# Side-chain changes in a minibinder against a Psychromonas thioredoxin

A lone tyrosine stands out on a helical, glutamate-rich surface of our target, the periplasmic thioredoxin of cytochrome c-type biogenesis from Psychromonas.

Target sequence: MPQLIESIKPVTFYEKVEQQHSFVLNILAGWCPDCIEQQENISDFVDALSNKLPVLQLLAQQDKGVYVDQEAEALVEELGGHGYPRTVLVVAGKVLSTDNVEVIDSQDLINLAIKFNALLVA

Starting minibinder, 71 residues: QLSPEQRAELRERVRFKLREFLRNHGGNPSPVARRFHRRFLRRVIARAVRAGDPFAGMSPYERRRFRRAAQ

All structures and binding effects here are computed, not measured. Each variant is built from and compared with the reference, meaning the best design so far.

## K to R at position 17, N to E at position 24

Both changes sit in binder helix 1. The starting design has no reliable placement on the target, so its contacts are unknown. The pair is predicted to be deleterious. Placement stays uncertain, and the effects of swapping one cation for another and adding an acid cannot be separated.

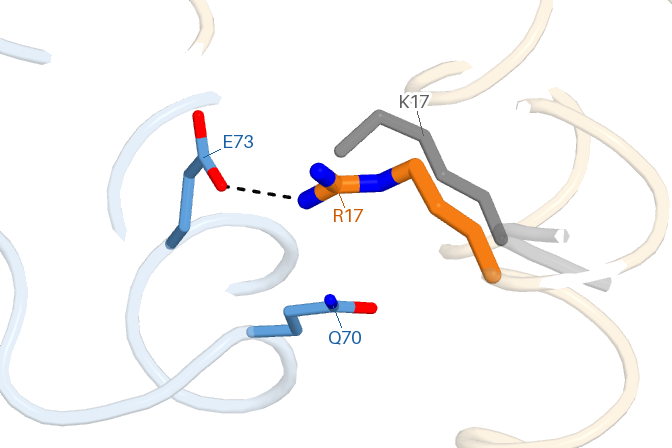
K to R at position 17, with the old side chain gray, the new one orange, and target Q70 and E73 blue. Each close-up shows one of several predicted models, with close polar atoms joined by dashes; a bond that most other predictions lack is treated as absent in the text.

## S to I at position 30

Binder S30 is a small polar loop residue with no assignable partner. Predicted binding is reduced with isoleucine. A branched hydrophobic group may suit the loop poorly, but there is no dependable complex to check.

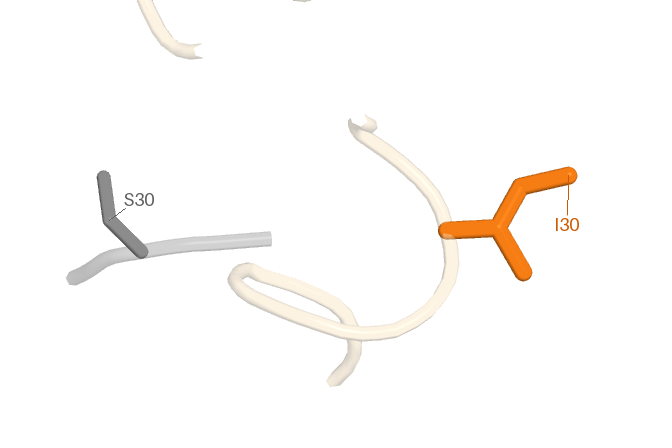
S to I at position 30, with the old binder overlaid on the new pose.

## R to N at position 43

This change shortens and neutralizes R43 in binder helix 2, whose contacts are unresolved. It is predicted to be deleterious. The variant cannot be placed reliably either, leaving the cause open.

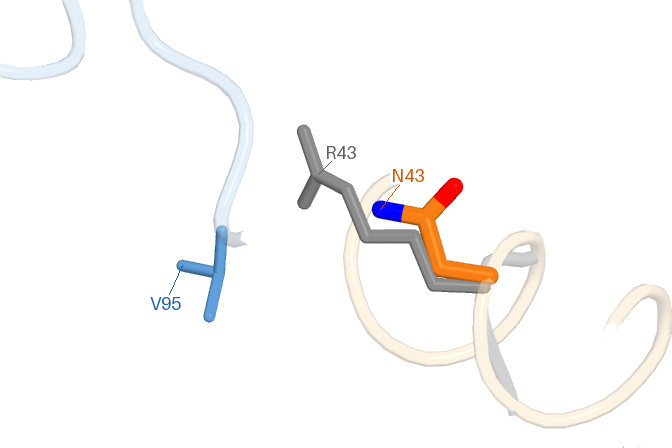
R to N at position 43 in overlay, with target V95.

## H to Q at position 37

An amide replaces the ring of H37, another helix 2 residue without known partners. Predicted binding drops, and no trustworthy contacts emerge to explain why.

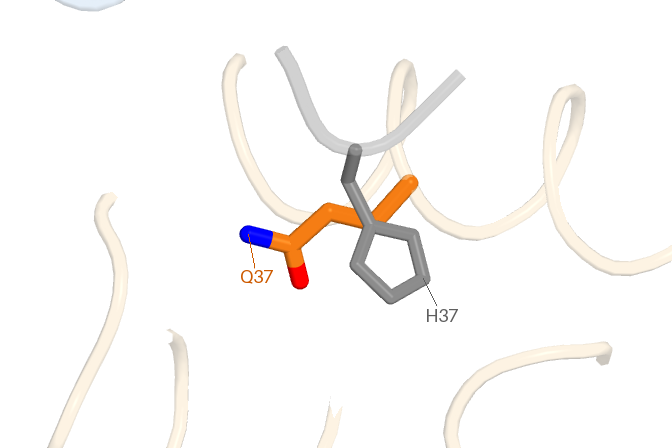
H to Q at position 37, with the two binders overlaid.

## H to K at position 25, S to R at position 30

These changes add positive charge to binder helix 1 and the loop, at positions with undefined contacts. Together they reduce predicted binding. The pose remains unsettled, which suggests that simply offering cations to an acidic surface is not enough.

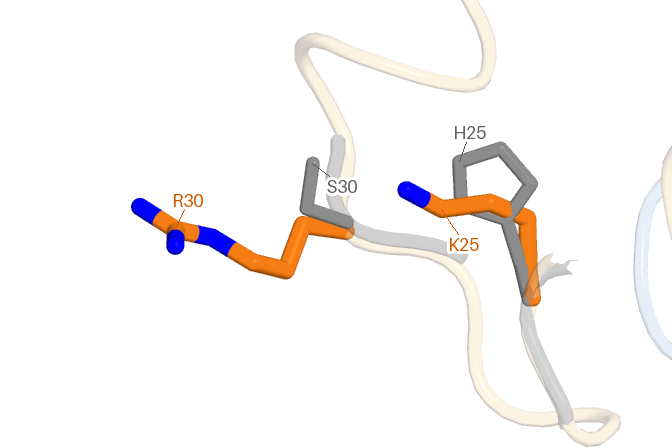
H to K at position 25 and S to R at position 30, shown in overlay.

## N to D at position 24, R to N at position 39

Binder helix 1 gains an acid and helix 2 loses a cation, neither at a position with established contacts. The combination is predicted to be strongly beneficial and becomes the reference.

A well-defined complex now appears. Binder N39 lies against target E78 and hydrogen-bonds to it, while binder D24 sits close to the like charge of target E71. N39 looks like the useful change, although this pair alone cannot establish that.

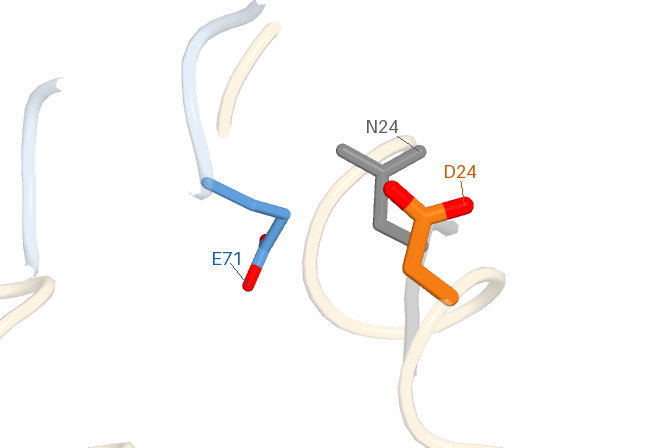
N to D at position 24, with target E71.

## A to G at position 33

In helix 2 of the reference, A33 rests against target Y14, the site's tyrosine. Glycine sharply reduces predicted binding, and the pose becomes uncertain. Losing the methyl group probably costs both a close contact with the ring and some helix stability.

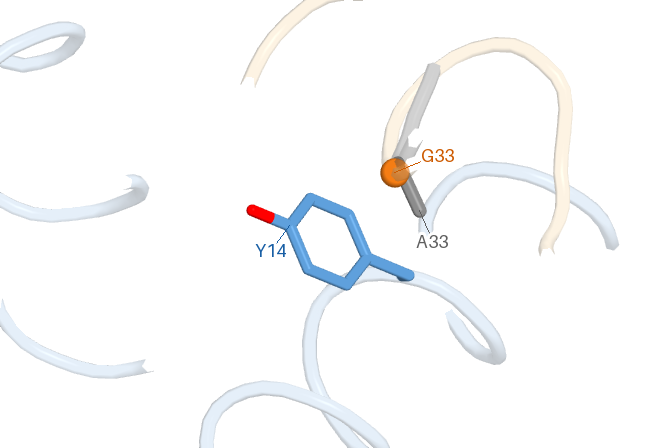
A to G at position 33, overlaid on the reference pose with target Y14.

## N to V at position 39

Valine replaces the binder amide that hydrogen-bonds to target E78. This is predicted to be strongly deleterious, and no reliable arrangement remains. Valine's side chain cannot donate a hydrogen bond, which likely makes it a poor partner for the carboxylate.

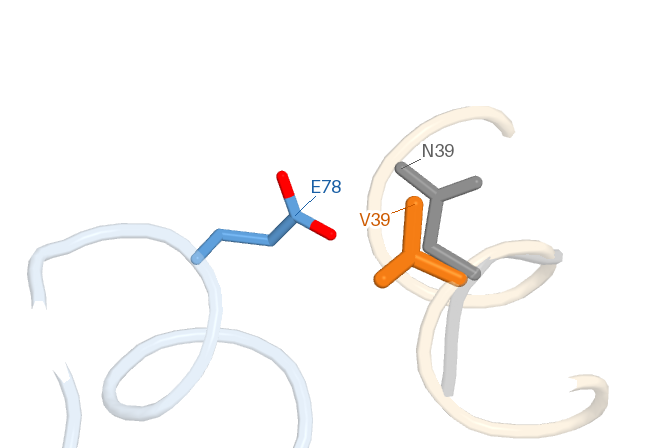
N to V at position 39, overlaid on the reference pose with target E78.

## F to W at position 36

From binder helix 2, F36 contacts target Y14, L75 and E78. With tryptophan there, predicted binding falls steeply. The binder loses its defined placement, perhaps because the larger ring does not fit the space phenylalanine occupies.

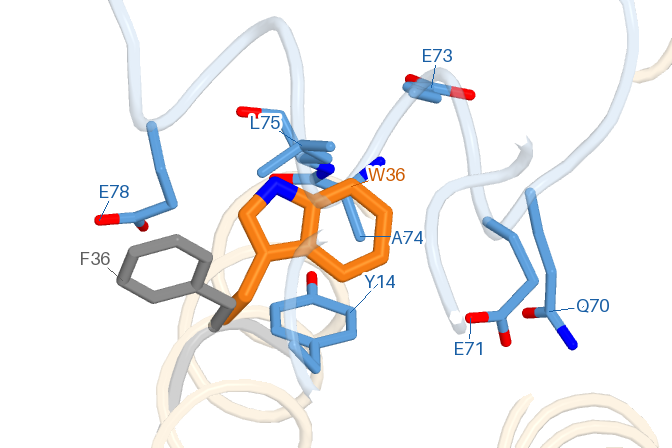
F to W at position 36, overlaid among target residues including Y14, L75 and E78.

## R to M at position 43

In the current reference, binder R43 lies along target E77 and forms a salt bridge with target E78. Methionine is predicted to be highly deleterious, and the complex is no longer well defined. It retains a long, flexible chain but no charge, so the missing salt bridge is a plausible cause.

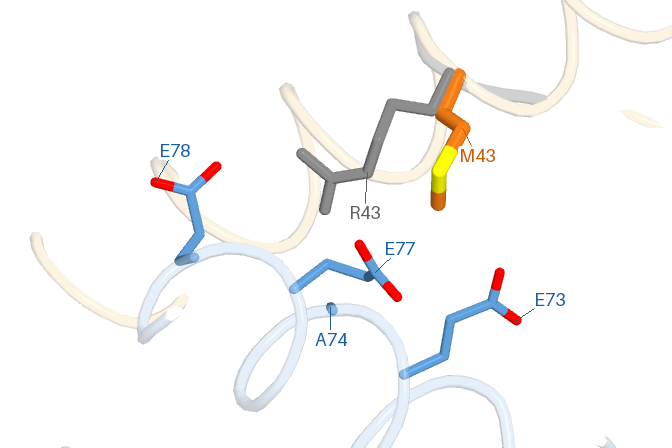
R to M at position 43, overlaid near target E73, A74, E77 and E78.

## F to K at position 21

F21 in binder helix 1 only grazes target Q70 and E71. Predicted binding is greatly reduced with lysine, and no dependable pose results. Such faint contacts do not explain the loss; the ring might instead support the binder's own fold.

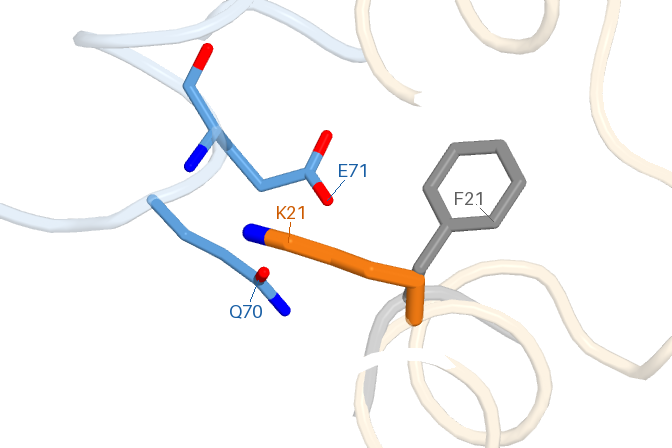
F to K at position 21, overlaid near target Q70 and E71.

## D to N at position 24

This change returns binder D24, the acid close to target E71, to its starting identity. Predicted binding is improved, and the variant becomes the reference.

Binder N24 touches target E71 and hydrogen-bonds to it, presumably replacing repulsion with attraction at almost the same size. This variant also differs from the start only by R to N at position 39, so that change is sufficient for the large predicted gain.

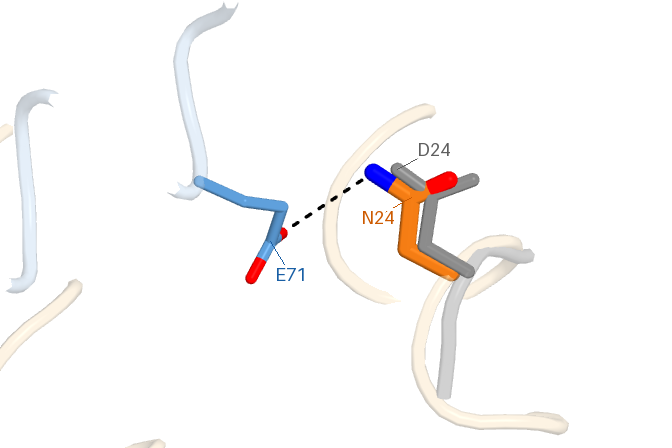
D to N at position 24, with target E71.

## F to H at position 40

F40 in binder helix 2 sits against target Q70, E73 and A74. Histidine is predicted to be beneficial and is carried into the reference.

Binder H40 keeps the contacts with target E73 and A74 but leaves Q70, which gains a hydrogen bond from binder K17. The smaller, more polar ring may suit this polar edge while giving the lysine room.

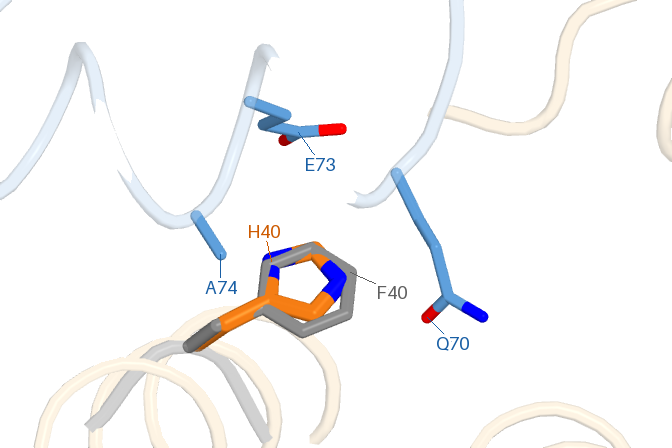
F to H at position 40, with target Q70, E73 and A74.

## F to W at position 36, H to Y at position 37

Binder F36 contacts target Y14, L75 and E78, while its neighbor H37 just brushes target Q70. Enlarging both rings greatly reduces predicted binding.

Binder W36 keeps the old partners and adds target F13, L79 and V95, and binder Y37 meets target A74. Binder V32 gains contacts with target V17 and E18, including a backbone hydrogen bond to E18. However, binder N39 loses both its hydrogen bond and its packing with target E78, and binder H40 loses target E73.

The extra bulk seems to shift helix 2 away from interactions worth more than those it gains. Tryptophan is a suspect, given its predicted cost alone, but tyrosine's share is unknown.

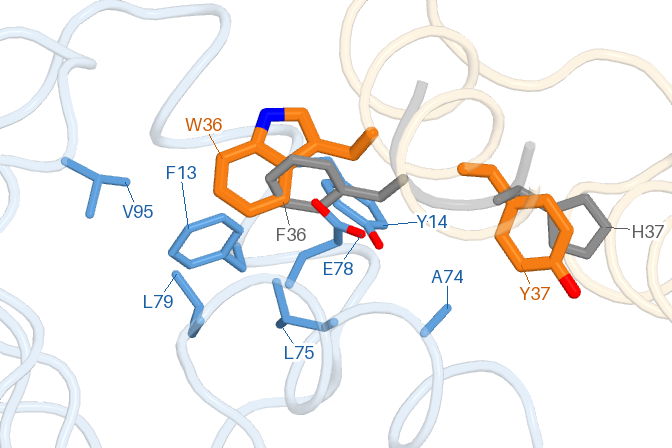
F to W at position 36 and H to Y at position 37, with target residues including F13, Y14, A74 and E78.

## A to Y at position 33

A phenol ring is added to binder A33, whose methyl group touches target Y14. The change is predicted to be strongly deleterious, and placement becomes unreliable. Taken with the glycine variant, this suggests a tight space that needs a small side chain.

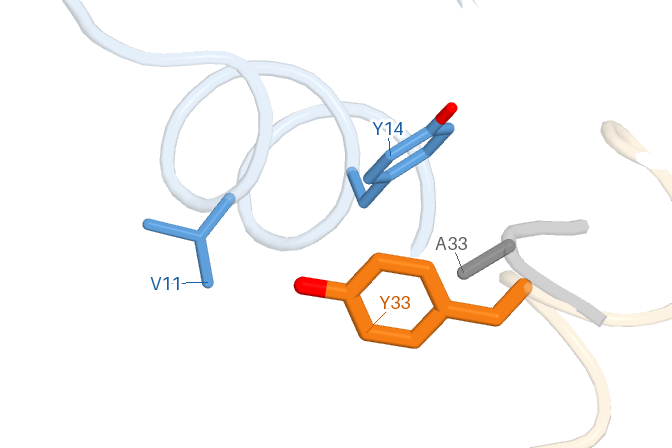
A to Y at position 33, with target V11 and Y14.

## F to R at position 21, S to H at position 30

Binder F21 makes only glancing contact with target Q70 and E71, as binder S30 does with target Y14 and E18. Predicted binding is much reduced for the pair, with no clear pose to interpret. The result echoes lysine at position 21, though either change could be responsible.

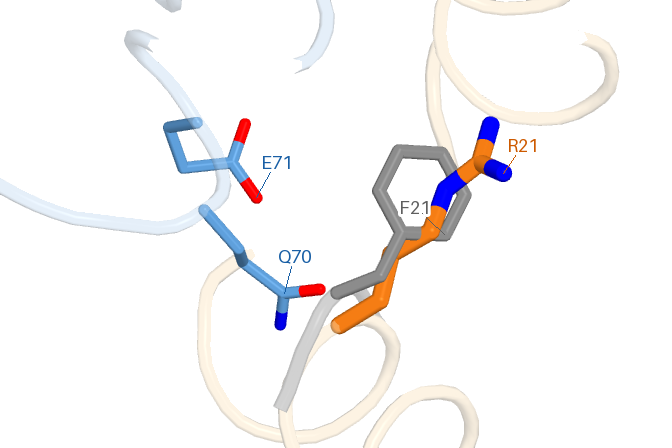
F to R at position 21, overlaid near target Q70 and E71.

## What this target wants from a binder

The best design overall carries R to N at position 39 and F to H at position 40, and its predicted binding is greatly improved over the start.

Final sequence: QLSPEQRAELRERVRFKLREFLRNHGGNPSPVARRFHRNHLRRVIARAVRAGDPFAGMSPYERRRFRRAAQ

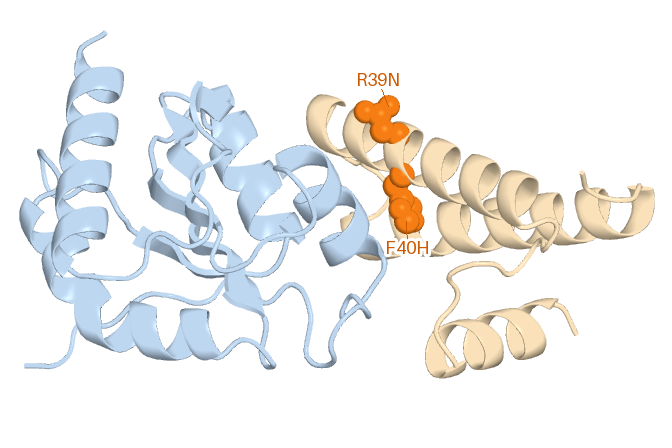
The final complex, with the target pale blue, the binder pale orange, and side chains that differ from the start as orange spheres.

The predictions favor a closely fitted hydrophobic center around target Y14, supplied by binder V32, A33 and F36. Alanine is the preferred size among those tried at position 33, and phenylalanine is favored over tryptophan at 36. Binder H25 adds contacts with target V11 and Y14.

Around that center, they favor well-placed hydrogen-bond donors. Target E78 takes a neutral amide from binder N39 and a positive charge from binder R43. Target E71 pairs with binder N24 and H25, and target Q70 with binder K17. A compact polar ring at binder position 40 covers target E73 and A74.

The predictions argue against an acid at binder position 24, nonpolar replacements at 39 or 43, extra bulk at 33 or 36, and a cation in place of F21. On this acidic surface, the fit of each polar partner appears to matter more than added positive charge or a wider set of contacts.